User: What surface does this minibinder cover on MbtK, a lysine N-acyltransferase from actinomycetes?

Target: MLSFRRTTREDLPVIQRWLRTPHVDRFWQHDTSDEAVERDFAGSIEGTEPSEDFVVELDGRPIGFAQRCRIFDYPDDHQDLIELADVPAGALTIDYFLGEPDVLGQGLGTGLVREFTRLCWAEYPDAPAIVVPVVASNVASWSALRSAGYNHTVTGHLEPENAADDGQHHVLRADRPR

Starting binder: MLSLEEIRALFRAYKEEWRERRRALRGSPREEARLYRAYRRDFGNWRSARWVIRRYGPAGARRLFLRAFR

In silico complex, binder last:
């Protein structure tokens, strides 16, 4: 059973290990130094940033990471997305990975997205949609979104995390169920 | 001591300058990749750029930004 718990400081070493793992690093390209991890995750852990970070667990085992924010809580980071796509006020975005190599290729990515989306609807009753840009080369991620019921809305150029990617992104969207 | 609005203006200006400088790297994909990684680490998102600018001030942040191109 997949579950989500708030990230704590005790999780930072496992998150660093996951970010260094090749299948995660391919798309995230996150600086994994102690300073960078502190800088980038401490605010969510302490509740001083509106962004929220979760450890994904399978039957209590930490296997991955998920995060969410309201797009308009970070408008400077989302300016290009807002210009490319129809982003309603109050919309969330999400990002995620499975960190452990032994859980890949088993449909858990779809399960993660489906369950995290349900959690988003429960905890943000005023959010009308979840809007997720995914670099086109990350087929596993946008396939998981589609399998979890997200619809492709637009494709366009956004700045990729990895310079090896050409910047083509698919924007996928889930609307709040009626 | 910069205000949040002054920090935001610097962040936007660095994004624009990075885009301009990246265009000059056309035909140098290995160099562009190296520079992009350096840029994104410190200036690639609001929280990182805000932290760098507060930590090192505008002159120190400028020095870090330019170091990537040398």
């Amino acid at each position: 059973m997949l579950s989500f718990r708030r990230t704590t400081r005790e999780d930072l070493p496992v998150i660093q290990r996951w970010l260094r793992t090749p299948h995660v690093d391919r798309f995230w390209q996150h600086d994994t130094s102690d300073e960078a991890v502190e800088r980038d995750f401490a605010g969510s852990i302490e509740g001083t940033e509106p962004s929220e970070d979760f450890v994904v667990e399978l039957d209590g085992r930490p296997i991955g990471f998920a995060q969410r924010c309201r797009i308009f809580d970070y408008p400077d980071d989302h300016q290009d997305l807002i210009e490319l796509a129809d982003v309603p006020a109050g919309a969330l975005t999400i990002d995620y990975f499975l960190g452990e190599p032994d859980v890949l290729g088993q449909g858990l990515g779809t399960g993660l997205v489906r369950e995290f989306t349900r959690l988003c609807w429960a905890e943000y009753p005023d959010a009308p949609a979840i809007v997720v840009p995914v670099v086109a080369s990350n087929v596993a991620s946008w396939s998981a979104l589609r399998s979890a019921g997200y619809n492709h809305t637009v494709t366009g150029h956004l700045e990729p995390e990895n310079a090896a990617d050409d910047g083509q992104h698919h924007v996928l969207r889930a609307d709040r169920p009626r | 001591m910069l205000s949040l609005e002054e920090i935001r203006a610097l962040f936007r200006a660095y994004k624009e300058e990075w885009r301009e400088r990246r265009r000059a790297l056309r035909g140098s994909p290995r160099e562009e990749a190296r520079l992009y990684r350096a840029y994104r680490r410190d200036f690639g998102n609001w929280r990182s750029a805000r932290w760098v600018i507060r930590r090192y001030g505008p002159a120190g942040a400028r020095r870090l930004f330019l170091r990537a191109f040398r």

Expert: A largely acidic one. The binder's first helix faces target Asp76 and Glu159. Its second runs past Asp25 to Asp31 and the Glu159 to Ala163 loop, and its third meets Asp40, Glu49, Tyr74 and the basic Arg39. All structures and binding outcomes here are computed predictions, not measurements. Each mutant is compared with the baseline, the best design so far.

User: What does Y36K do?

Expert: The modelled interaction gets weaker. Binder Tyr36, in helix 2, hydrogen-bonds to the target's Pro160 backbone and rests against Pro160 and Ala163. Lysine keeps that bond and pairs with Glu159, but binder Arg19 loses its own Glu159 salt bridge, and binder Arg40 its bond to the Glu161 backbone. The new charge may simply displace an existing partner.

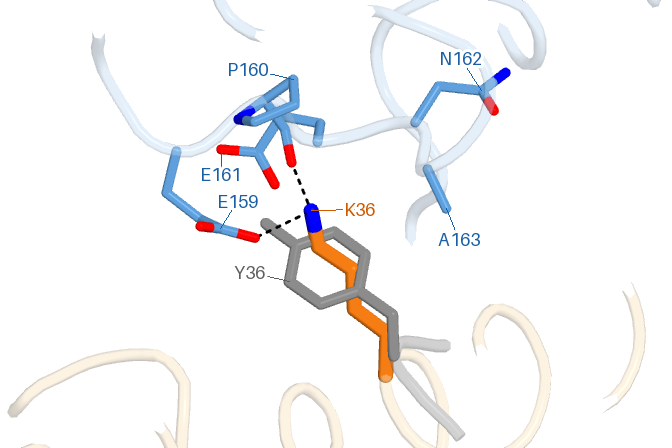
Y36K beside target Glu159 to Ala163, with the old side chain gray, the new one orange and target residues blue. In every panel, a dashed line is a polar contact in that particular model; the description keeps to bonds found in a majority of the models.

User: And the opposite charge, Y36E?

Expert: That makes the predicted interaction much weaker, with no reliable pose. Glutamate gives up the ring and is probably repelled by target Glu159 and Glu161.

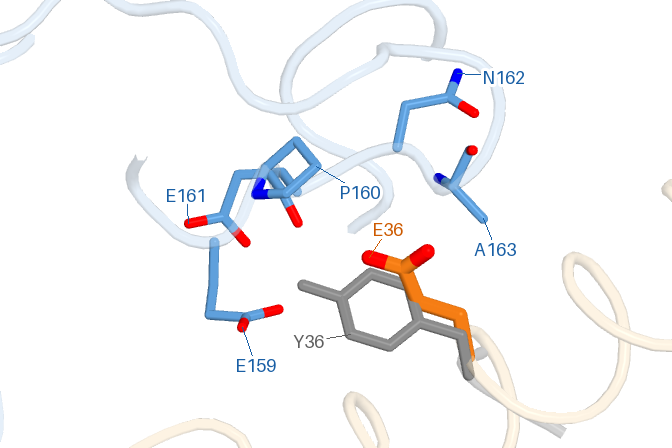
Y36E laid onto the baseline pose, near target Glu159 to Ala163.

User: How about R12E+R40W+R50F?

Expert: Modelled binding weakens sharply, and the binder's placement becomes uncertain. These arginines, one per helix, formed salt bridges with target Asp76, Glu161 and Glu49, respectively. Removing positive charge likely suits this surface poorly, though no substitution can be singled out.

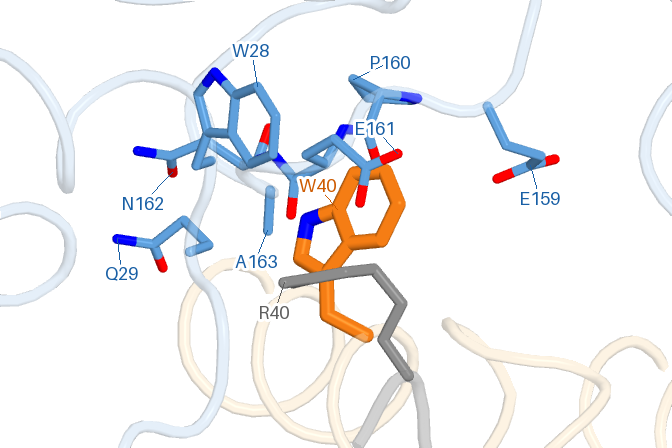
R40W laid onto the baseline pose, near target Trp28, Gln29 and Glu161.

User: What about F11L+D42A+R50L?

Expert: The modelled interaction is far weaker, without a dependable pose. Binder Phe11 lay against target Asp76, while Asp42 and Arg50 paired with target Arg39 and Glu49. The nonpolar replacements cannot form those salt bridges, a plausible contribution.

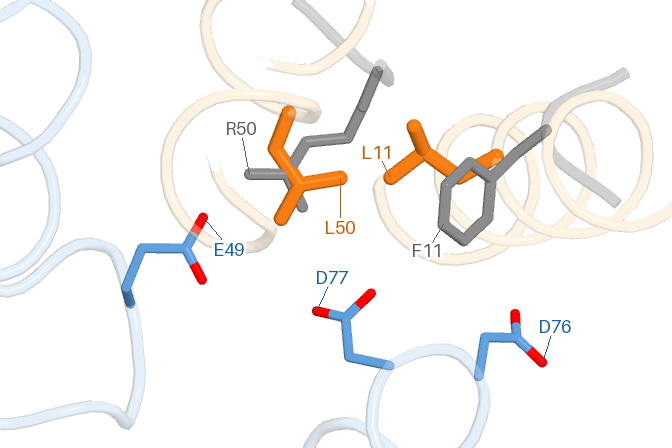
F11L and R50L with target Glu49, Asp76 and Asp77.

User: What happens with N45S?

Expert: The modelled interaction gets stronger, and this mutant becomes the baseline. In the binder loop before helix 3, asparagine and serine both just graze target Asp77. Binder Tyr36 also stops leaning on Pro160, so the contacts leave the gain unexplained.

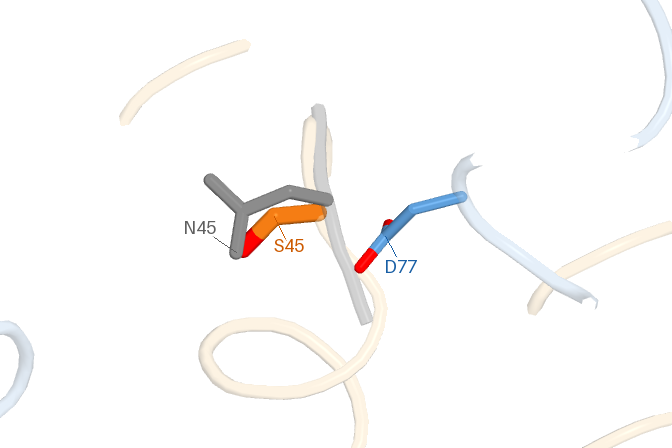
N45S near target Asp77.

User: And R22H+R40N+W46G?

Expert: Predicted binding is much weaker, with no trustworthy arrangement. Binder Arg22 and Arg40 paired with target Glu159 and Glu161, and Trp46 lay against Asp76. Lost charge, lost bulk or glycine loosening helix 3 could each contribute.

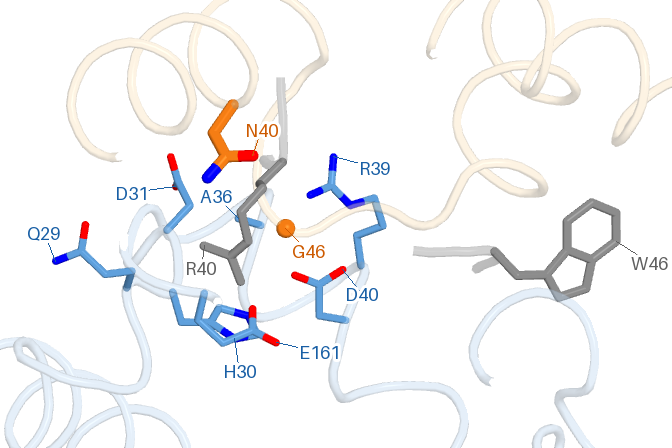
R40N and W46G laid onto the baseline pose, near target Gln29, Arg39, Asp40 and Glu161.

User: What does R41P do?

Expert: It greatly weakens the modelled interaction and leaves the pose unresolved. Binder Arg41 touched target Asp31 and hydrogen-bonded through its backbone to Arg39. Proline may distort helix 2 where that bond forms.

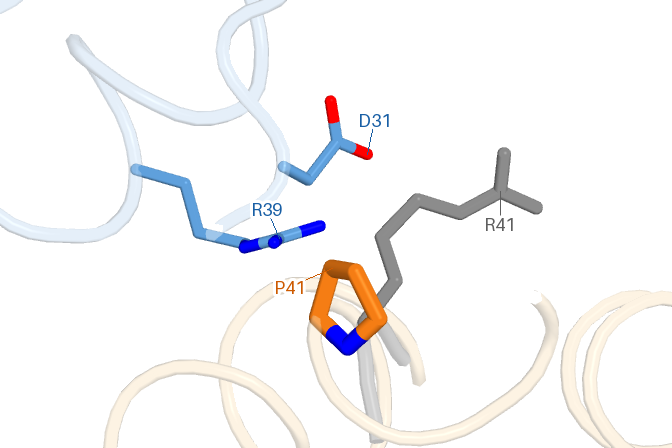
R41P with target Asp31 and Arg39.

User: How does Y36F fare?

Expert: The predicted interaction gets much weaker. Phenylalanine lies along target Pro160 to Ala163, but lacks the hydroxyl for bonding to Pro160. Elsewhere, binder Arg47 and Ser48 gain hydrogen bonds to target Ser44 and Asp40, while Arg19 loses its Asp80 salt bridge and Arg37 its Gln29 bond. Here the polar losses seem to outweigh the gains.

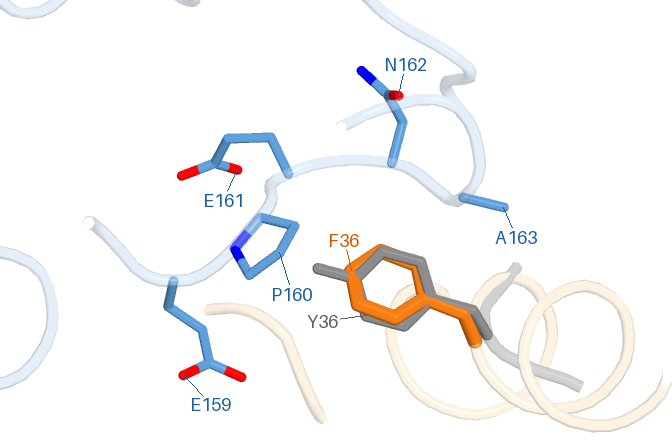
Y36F beside target Glu159 to Ala163.

User: And R12V?

Expert: A much weaker modelled interaction results. Binder Arg12 reached from helix 1 to a salt bridge with target Asp76. Short, uncharged valine makes no lasting contact, which suggests that this pairing matters.

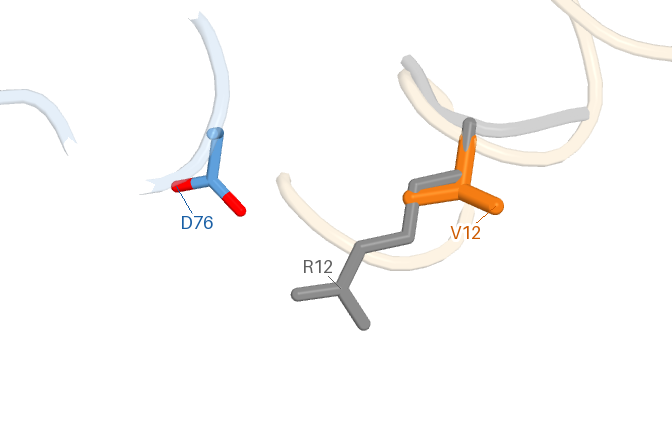
R12V near target Asp76.

User: What about its neighbor, with F11K?

Expert: Modelled binding becomes far weaker, and no convincing pose emerges. Binder Phe11 sat against target Asp76. Although lysine complements that charge, the ring may supply a shape, or support for the binder's fold, that a flexible chain cannot.

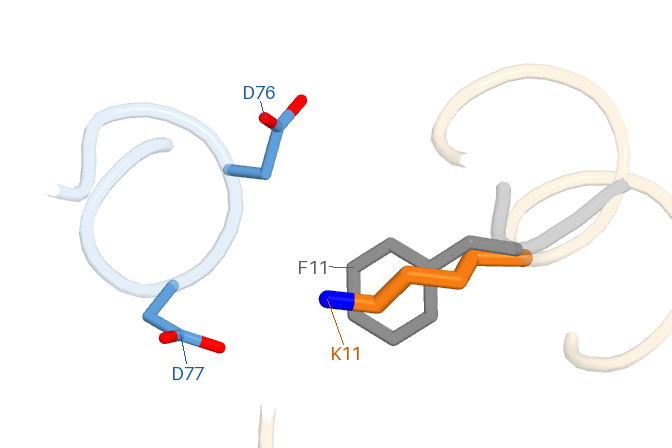
F11K laid onto the baseline pose, near target Asp76 and Asp77.

User: What comes of W51N?

Expert: The modelled interaction weakens greatly. Binder Trp51, in helix 3, rested on target Arg39, whereas asparagine holds no persistent contact. A broad aromatic face probably suits arginine's flat, charged tip and long stem.

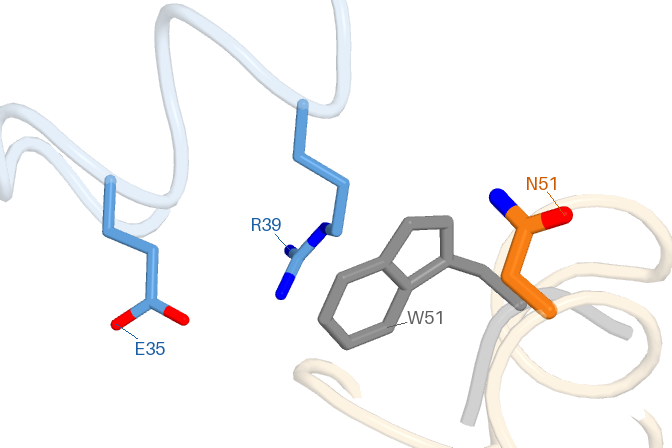
W51N near target Glu35 and Arg39.

User: And A33E+Y36F+S48T?

Expert: Together they make the modelled interaction stronger and form the new baseline. Binder Glu33 settles against target Ala163, which alanine only brushed, and Phe36 trades tyrosine's hydrogen bond for contact along Pro160 to Ala163. Thr48 bonds to target Asp40, where serine leaned on Arg39. Binder Arg40 gains a bond to the Trp28 backbone, while Arg19, Arg22 and Arg37 lose polar links to Asp80, Glu159 and Gln29.

Since Y36F alone is unfavorable, A33E, S48T or both appear to compensate. The Asp40 bond is an incomplete explanation, because serine also makes it in the Y36F mutant.

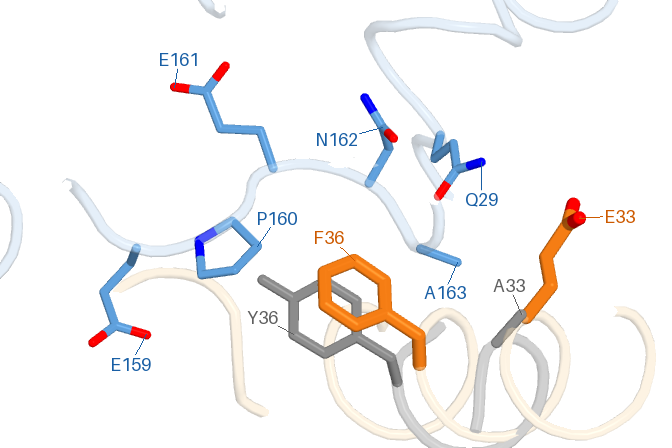
Y36F and A33E with target Gln29 and Glu159 to Ala163.

User: What does R54E do?

Expert: Predicted binding gets weaker. Neither residue at this helix 3 position keeps contact with the target, but binder Arg50 loses its Glu49 salt bridge and binder Arg41 comes near the like-charged target Arg39. The effect looks indirect, perhaps through Glu54 drawing Arg50 away.

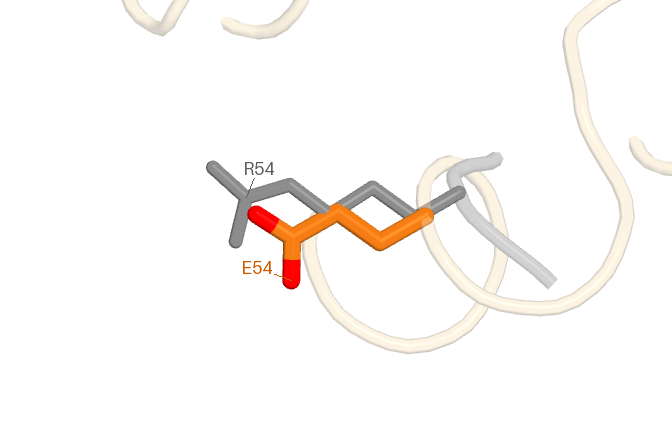
R54E, with no target residue close enough to draw.

User: How about R12S+R47Q+V52I?

Expert: The modelled interaction turns much weaker, with the pose in doubt. Binder Arg12 paired with target Asp76, Arg47 touched Glu49, and Val52 skimmed Arg39. Losing Arg12 is a likely factor given R12V, but the other substitutions may share the cost.

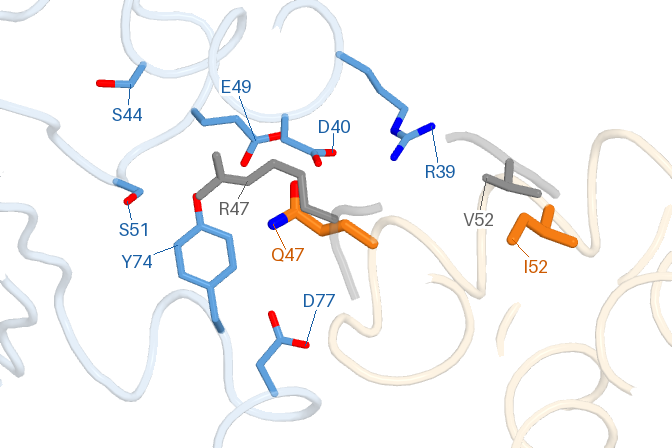
R47Q and V52I near target Arg39, Asp40, Glu49 and Tyr74.

User: And R22W?

Expert: It leaves predicted binding far weaker and the placement unsettled. In this baseline, binder Arg22 touches target Pro160 and hydrogen-bonds to the Ala163 backbone. Rigid, bulky tryptophan may be unable to reach that backbone without crowding the loop.

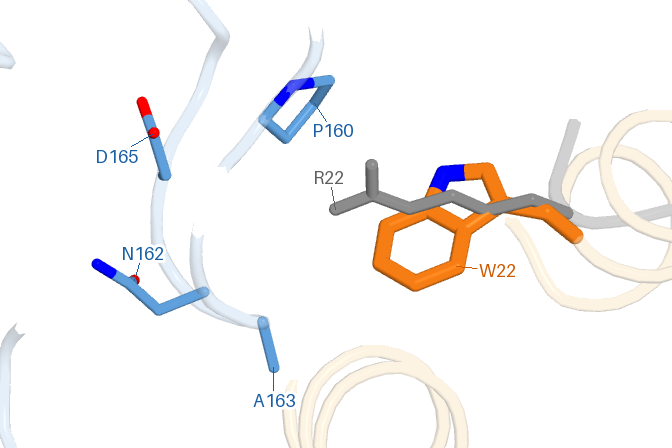
R22W laid onto the baseline pose, near target Pro160, Asn162, Ala163 and Asp165.

User: What about R40K?

Expert: The modelled interaction gets stronger, so this substitution is kept. Like arginine, binder Lys40 hydrogen-bonds to the backbones of target Trp28 and Glu161, but it rests against Gln29 instead of Glu161. Its smaller charged tip may fit better between these segments.

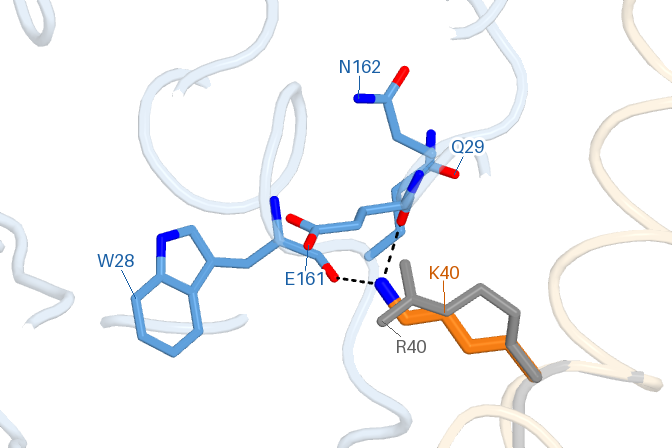
R40K among target Trp28, Gln29, Glu161 and Asn162.

User: Which design comes out best overall?

Expert: The one carrying A33E+Y36F+R40K+N45S+S48T. Its modelled interaction is much stronger than the starting binder's, and its interface is confidently predicted.

Final binder: MLSLEEIRALFRAYKEEWRERRRALRGSPREEERLFRAYKRDFGSWRTARWVIRRYGPAGARRLFLRAFR

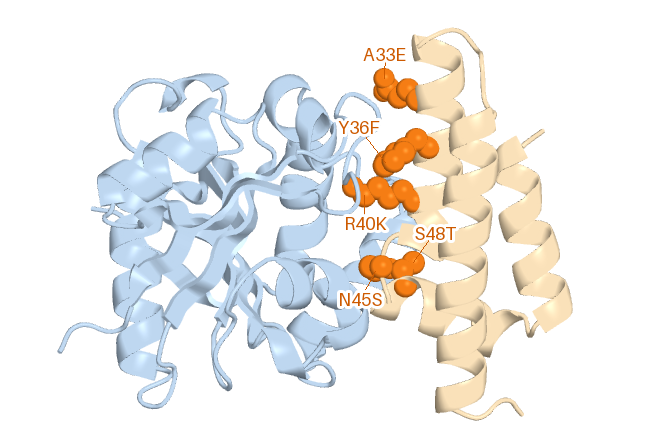
The final complex, with the target pale blue, the binder pale orange and the side chains that differ from the start as orange spheres.

User: So what does this target want from a binder?

Expert: The predictions favor long, positive side chains facing its acids: binder Arg8 and Arg12 at Asp76, Arg19 at Glu159, Arg37 at Asp25 and Arg50 at Glu49. Of these, only Arg12 is tested alone. Binder Arg22 and Lys40 supply hydrogen bonds to exposed target backbone.

They also favor aromatic rings, with binder Phe11 and Trp46 against Asp76 and Trp51 against Arg39, which additionally pairs with binder Asp42. Position 36 suits a ring along the target's Pro160 loop, with phenylalanine favored only in the company of Glu33 and Thr48. Serine is preferred to asparagine at 45.

The predictions argue against either charge at binder position 36, lysine at 11, tryptophan at 22, proline at 41, glutamate at 54, and giving up Arg12 or Trp51 for something small.